Nanobody designs against a Chloroflexota clan AA aspartic protease

An aspartate on a loop, beside strands bearing isoleucine, methionine and tyrosine, marked this site on a clan AA aspartic protease from a Chloroflexota bacterium. The binder was a nanobody, and residues are numbered sequentially along each chain, not by an antibody scheme.

Target (possibly one domain of the protein): MEGVVGSDLEAGFALTLCGPSGIIREVDVIVDTGFSGYLTNPPGLASALALPQQGIGESLLAYGRITHFPYFAGGVMWDDHYLAIEIDAAETTPLVGMRLLHGYRLCADVYDGGRLTIERLP

Starting nanobody: EVQLVESGGGLVQAGGSLRLFCAASGFTFSSYQMAWLRQAPGKRREWVALIGKKGGAAYADSVKDRFTISRDNAKNTVSLQMNSLKPEDTAIYFCARIGKGPGLLWGQGTQVTVSS

This is the structural model for those sequences.
Amino acid sequence: MEGVVGSDLEAGFALTLCGPSGIIREVDVIVDTGFSGYLTNPPGLASALALPQQGIGESLLAYGRITHFPYFAGGVMWDDHYLAIEIDAAETTPLVGMRLLHGYRLCADVYDGGRLTIERLP
Amino acid sequence: EVQLVESGGGLVQAGGSLRLFCAASGFTFSSYQMAWLRQAPGKRREWVALIGKKGGAAYADSVKDRFTISRDNAKNTVSLQMNSLKPEDTAIYFCARIGKGPGLLWGQGTQVTVSS
């Protein structure tokens, strides 16, 4: 899979998302190696795809505060293969996490217009 | 001009088969993922089959193991083989180019009617 590093130095590519109710959309996503899950969606995108909510997760923040986030069931076309995954709600551009990247070599030329490649490891 | 033209629809009895065809023109076909969607009367349009640029296929649960999507990048065509058809498969079927931005995302559709 190939993408591009933008002017903000974020490594992005296009990913096709599928809701179980039959809605599909290609979206721009950003690679985030600091995110250990599969994928995040802003709530508007999760609604537009009609993603079913599977539950509410909890995270412990600084000072012992707990935050709640919904997570959803959805599908992606990942490297020409369909995967059923969990999608976390987040108020950001959709992020691709390390759980999707597992088994892949990630390479980015980090400058405006640089190449991003995501290639399966031998 | 981007065009997607569906064909092969018709009336078929339950348990029967149909093959749909989609002819694509006006864009670099091999650069896009493609889909078949359907819209039953009174329902929203939903995808039934999806095919990646290299031929990797995905199916909605309702059609899995009965429908087969394929593509021919040399002929710019997408096909949908529909077997073991049920009355619930009655819909207008649309070929679609998956993408963002302005332009034609799907064709005019072809009617499939499955009688009991």

All structures and outcomes came from computational prediction, and none was measured.

At the start, the binder's CDR2 backbone, from K53 to G56, hydrogen-bonded to target D80. Framework W47 lay against target C18, G22, I23, I24 and Y82, while CDR3 reached target T16, I24, E26 and D28. Each design applied its swaps to the best design so far and was compared with it.

1. Variant K53P was predicted to lower affinity. In CDR2, the K53 backbone had hydrogen-bonded to target D80, which proline, lacking an amide hydrogen, only grazed. New backbone bonds from binder G99 and K100 to target E26 apparently did not compensate.

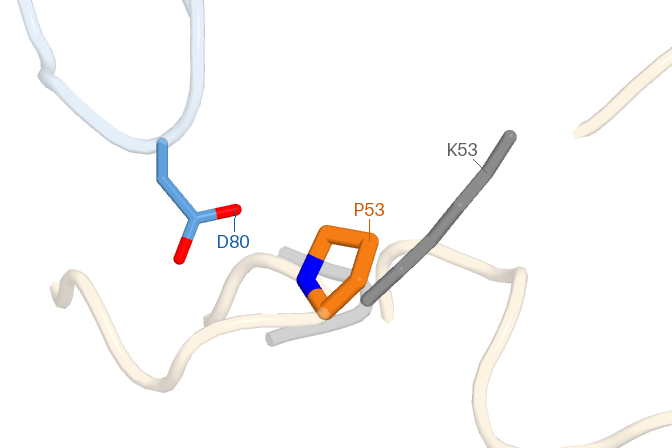
K53P beside target D80, with the old side chain gray, the new one orange and target residues blue. These views use one predicted model apiece and draw its polar contacts as dashes; the text follows the consensus of the predictions, so the two can differ.

2. For Q33G+A58G, the computed consequence was a loss in binding. Glycine in CDR1 gave up the hydrogen bond from Q33 to target T16, and glycine in CDR2 lost most of the packing of A58 on target Y82. Binder L104 gained contact with target I24. Either swap could have caused the loss.

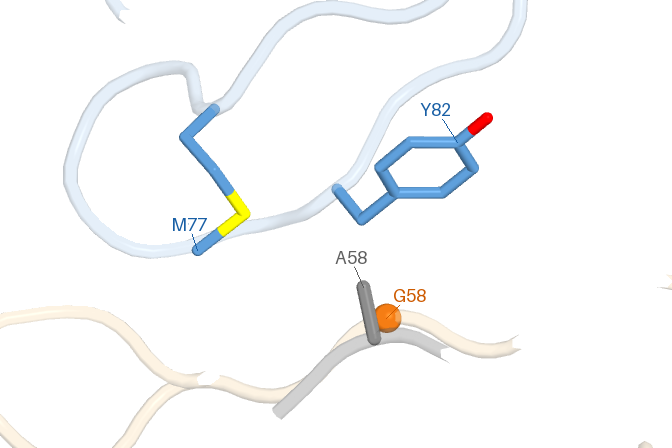
A58G near target M77 and Y82.

3. Introduced into CDR2, L50I+G52I was a large setback for predicted binding. L50 had rested on target M77, and G52 had skimmed target M77 and D80. No reliable complex was modelled afterwards, perhaps because branched side chains crowded this area.

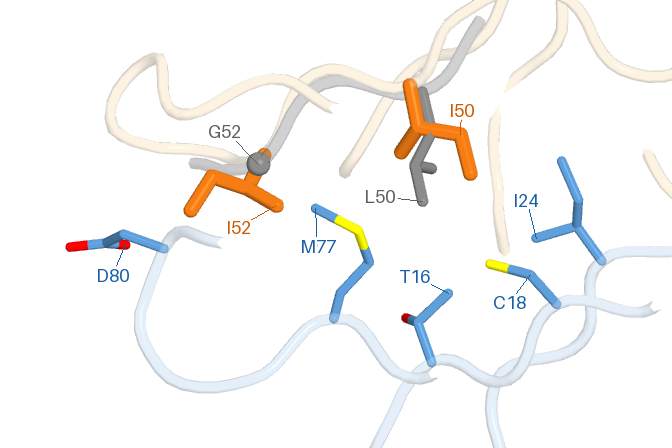
L50I+G52I with target T16, C18, I24, M77 and D80.

4. Under K54R+A58D, the modelled interface became much weaker. K54 had packed and hydrogen-bonded against target D80, and A58 had lain on target Y82. The variant's placement was uncertain. Arginine preserved the charge, so an aspartate facing the aromatic ring seemed the likelier problem.

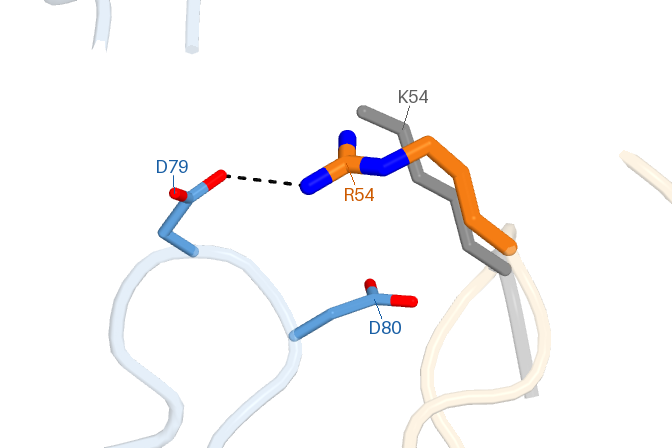
K54R near target D79 and D80.

5. Variant L50Q+K100N was predicted to lower affinity sharply, and had no dependable binding position. Glutamine replaced a hydrophobic partner of target M77. Asparagine removed the CDR3 charge that had formed a salt bridge with target D28 and lain against target E26. Either change could have hurt.

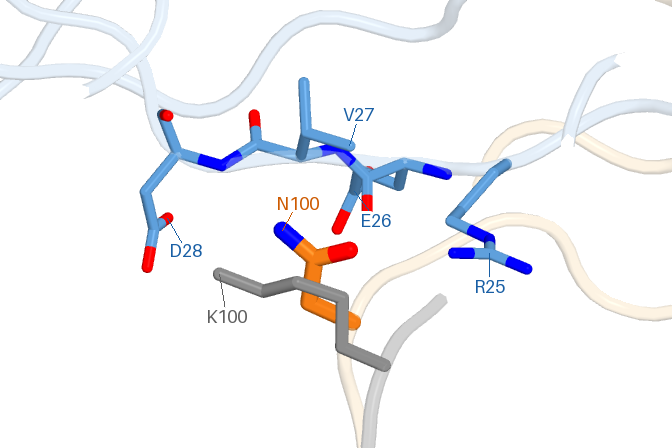
K100N, laid onto the earlier design's pose, with target R25, E26, V27 and D28.

6. For A58G alone, the computed consequence was a gain in binding. Contact with target Y82 faded at this position, but binder Q33 now packed on target M77 and binder L104 on target I24. Removing the methyl may have let the surfaces settle closer. This pointed to Q33G as the liability in design 2, and A58G was carried forward.

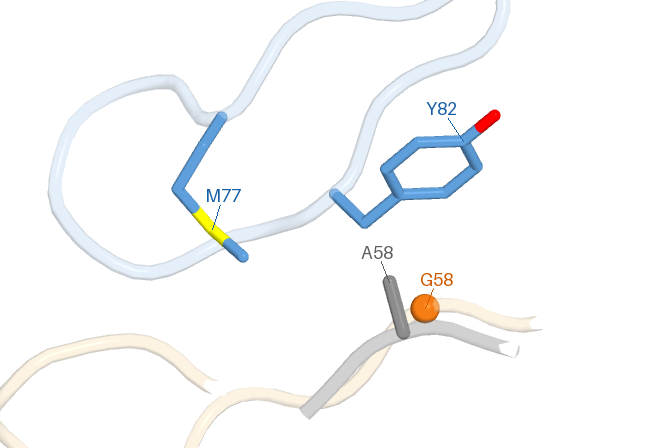
A58G alongside target M77 and Y82.

7. Introduced into CDR2, L50R+I51L was a major setback for predicted binding. L50 had by then been nestled against target I24, M77 and Y82, while I51 hardly reached target M77. No credible complex emerged. A long, charged arginine probably suited that hydrophobic patch poorly, though it was not tested alone.

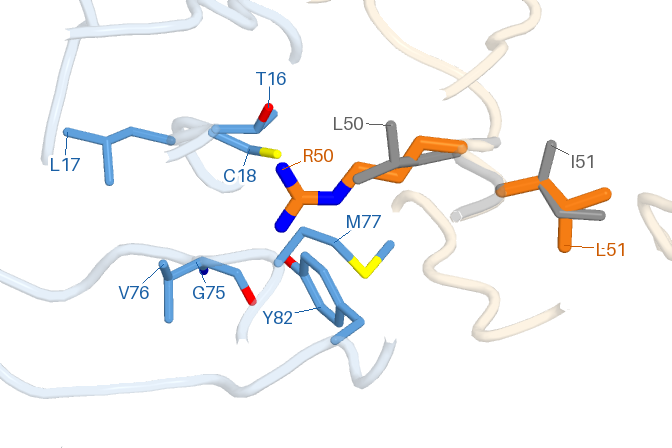
L50R+I51L, laid onto the earlier design's pose, with target T16, L17, C18, G75, V76, M77 and Y82.

8. Under G52A+K54R, the modelled interface became weaker. A52 pressed on target D80, and R54 added salt bridges to target D79 and D80 while keeping the old contacts. However, the backbone bonds from binder W47 to target G22 and from binder K53 to target D80 disappeared. The added bulk may have shifted the binder at a cost the charge pairs could not repay.

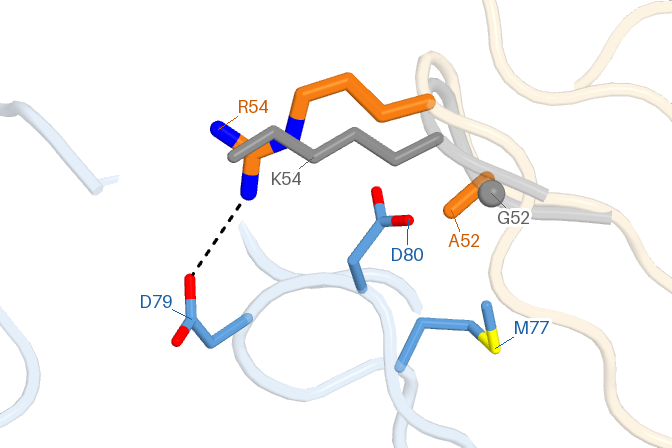
G52A+K54R with target M77, D79 and D80.

9. Variant L50V+G101D was predicted to enhance affinity. The smaller valine stayed on target I24 and M77 but left Y82. In CDR3, G101 had brushed target R25 and E26, whereas aspartate made no lasting contact, and binder G99 lost a backbone bond to target E26. The contacts did not explain the gain, and both swaps were kept.

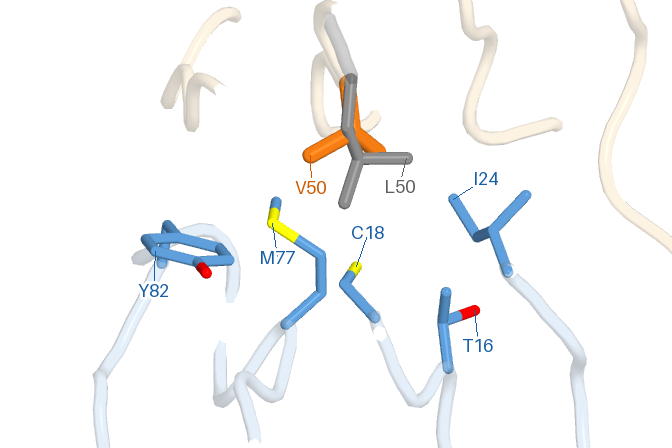
L50V among target T16, C18, I24, M77 and Y82.

10. For Q33N+K53P, the computed consequence was a gain in binding. The shorter asparagine retained the hydrogen bond to target T16 but stopped packing on target M77. Proline again gave up the backbone bond to target D80. Since K53P alone had hurt in design 1, either asparagine outweighed it or the altered background accommodated it. Both swaps were carried forward.

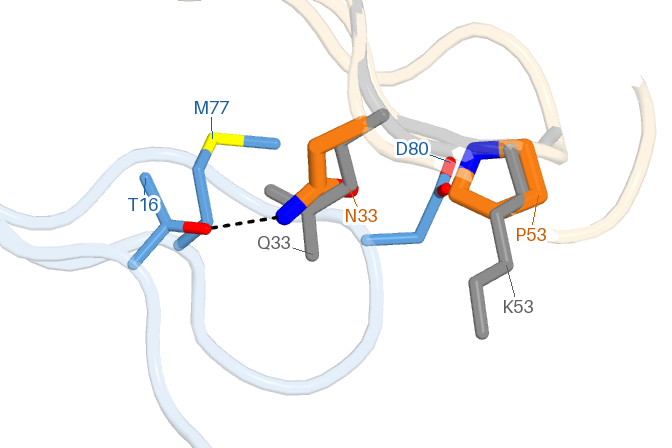
Q33N+K53P with target T16, M77 and D80.

11. Introduced together, G56A+G99Q was a large setback for predicted binding. In CDR2, A56 kept the backbone bond to target D80 and added packing there. In CDR3, Q99 scarcely met target E26, much like the glycine. These contacts offered no explanation, although either loop may have needed a conformation that glycine adopts more easily.

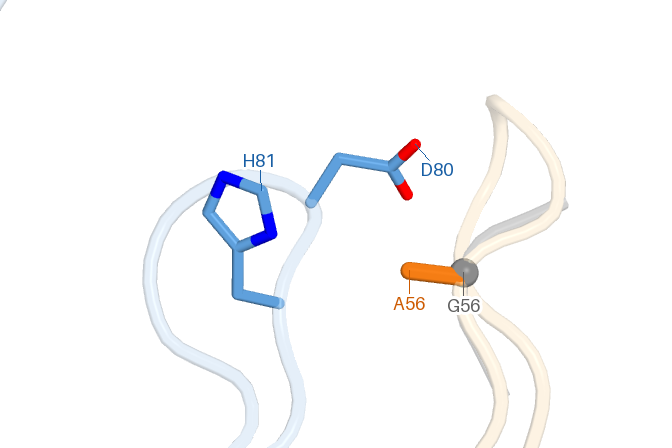
G56A beside target D80 and H81.

12. Under I98L, the modelled interface stayed about as strong. Leucine covered target T16 and I24 as isoleucine had, though binder L104 slipped off target I24. This CDR3 position seemed to accept either hydrophobic shape, and I98 was retained.

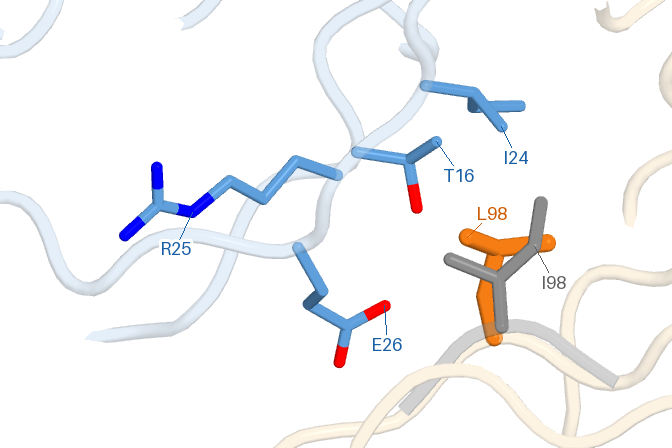
I98L with target T16, I24, R25 and E26.

13. Variant I98R was predicted to lower affinity greatly. Arginine abandoned target T16 and I24 for E26. Binder V50 also left target I24, binder K100 lost its salt bridge to target D28, and binder D101 came close to that same negative charge. Losing the hydrophobic side chain apparently unsettled the surrounding interface.

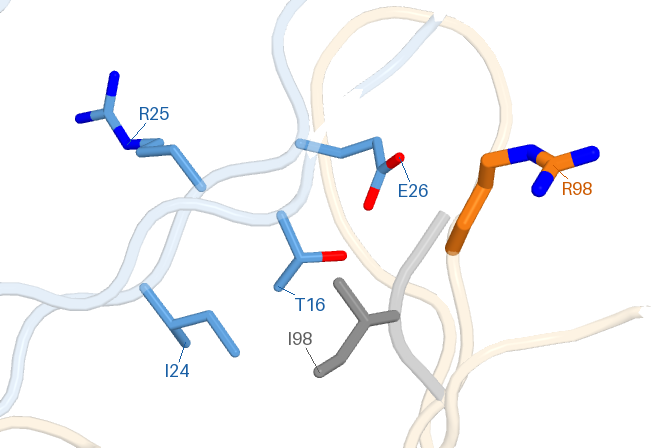
I98R with target T16, I24, R25 and E26.

14. For P53K+L104I, the computed consequence for binding was little difference. Lysine restored the backbone bond to target D80, isoleucine in CDR3 took over the packing on target I24, and binder V50 reached target Y82. The bond at position 53 thus seemed dispensable in this background, unless the swaps offset each other. Neither was adopted.

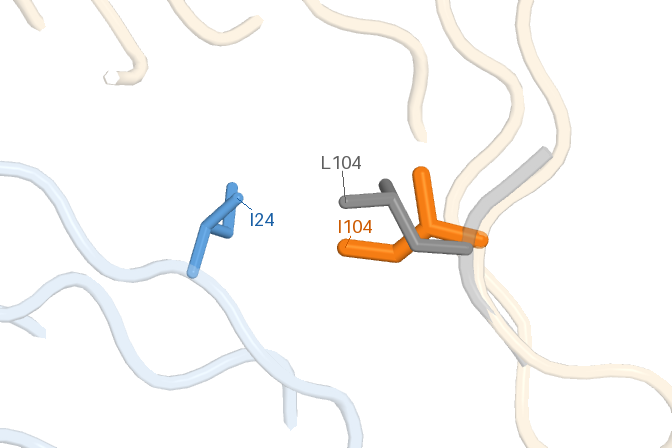
L104I beside target I24.

15. Introduced into CDR2, G52N+G56Y was a severe setback for predicted binding. G52 had sat at the edge of target M77 and D80, and the G56 backbone had bonded to target D80. The variant could not be placed with confidence, possibly because the turn around that aspartate had no room for larger side chains.

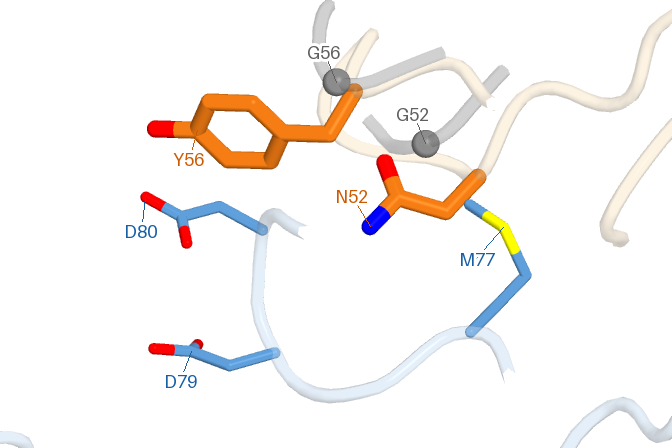
G52N+G56Y with target M77, D79 and D80.

16. Under G58L+G99Y, the modelled interface became far weaker, with no trustworthy arrangement of the chains. The glycines had made only glancing contact with target Y82 and E26, respectively. Leucine's bulk would fit the earlier preference for glycine over alanine at 58, but tyrosine could equally have disrupted CDR3.

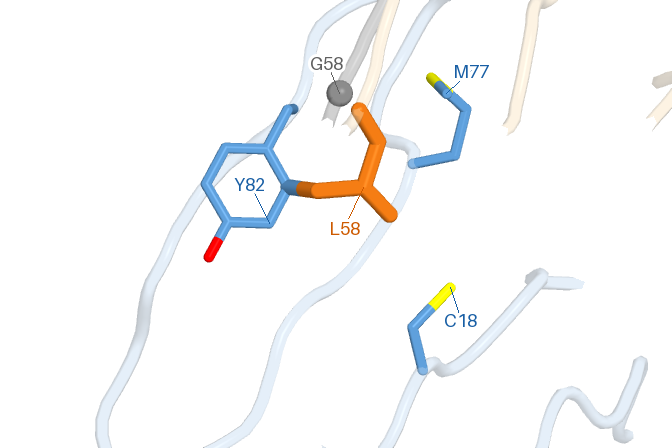
G58L near target C18, M77 and Y82.

17. Variant V50I+P53G was predicted to lower affinity substantially. Isoleucine held on to target M77 but lost I24, while glycine regained the backbone bond to target D80. A poorer fit at 50 or a floppier CDR2 could have been responsible.

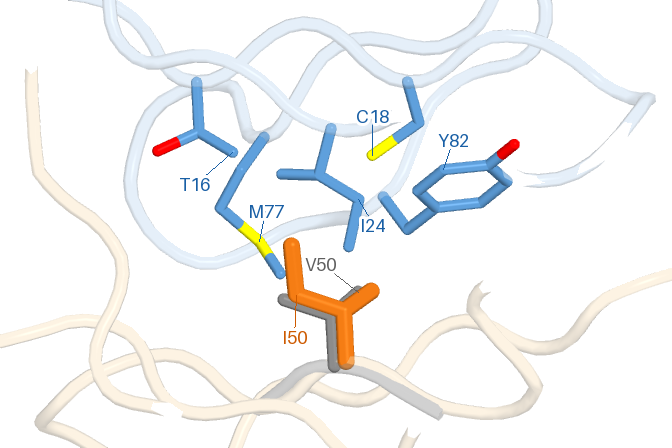
V50I among target T16, C18, I24, M77 and Y82.

Design 10 was the best overall, combining Q33N, L50V, K53P, A58G and G101D. Its predicted binding was far better than the start's, and its interface was modelled with confidence.

Final nanobody: EVQLVESGGGLVQAGGSLRLFCAASGFTFSSYNMAWLRQAPGKRREWVAVIGPKGGAGYADSVKDRFTISRDNAKNTVSLQMNSLKPEDTAIYFCARIGKDPGLLWGQGTQVTVSS

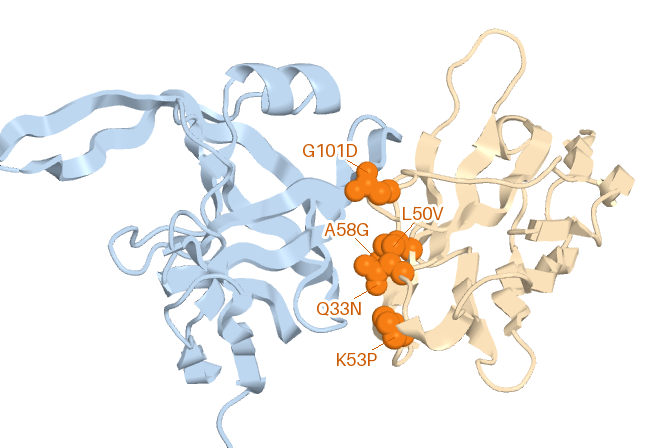
The final complex, with the target pale blue, the binder pale orange and side chains that differ from the start as orange spheres.

The predictions favored hydrophobic cover for the target's strands: binder V50 on target I24 and M77, isoleucine or leucine at binder 98 on target T16 and I24, and L104 on target I24. Binder W47 lay across the same surface, with framework R44 and E46 at target S21 and G22, but none of these was varied. Around this core, the favored design had an amide at binder 33 bonding to target T16, the backbone of binder 54 to 56 holding target D80, and a positive K100 paired with target D28.

The predictions also favored glycine at binder 58 and disfavored arginine at 98. Polar or charged residues at 50, and any side chain at 52, 56 or 99, appeared only in poorer designs, although always alongside another swap. Extra salt bridges near target D80 did not bring better predicted binding, and the effect of proline at binder 53 appeared to depend on the rest of the design.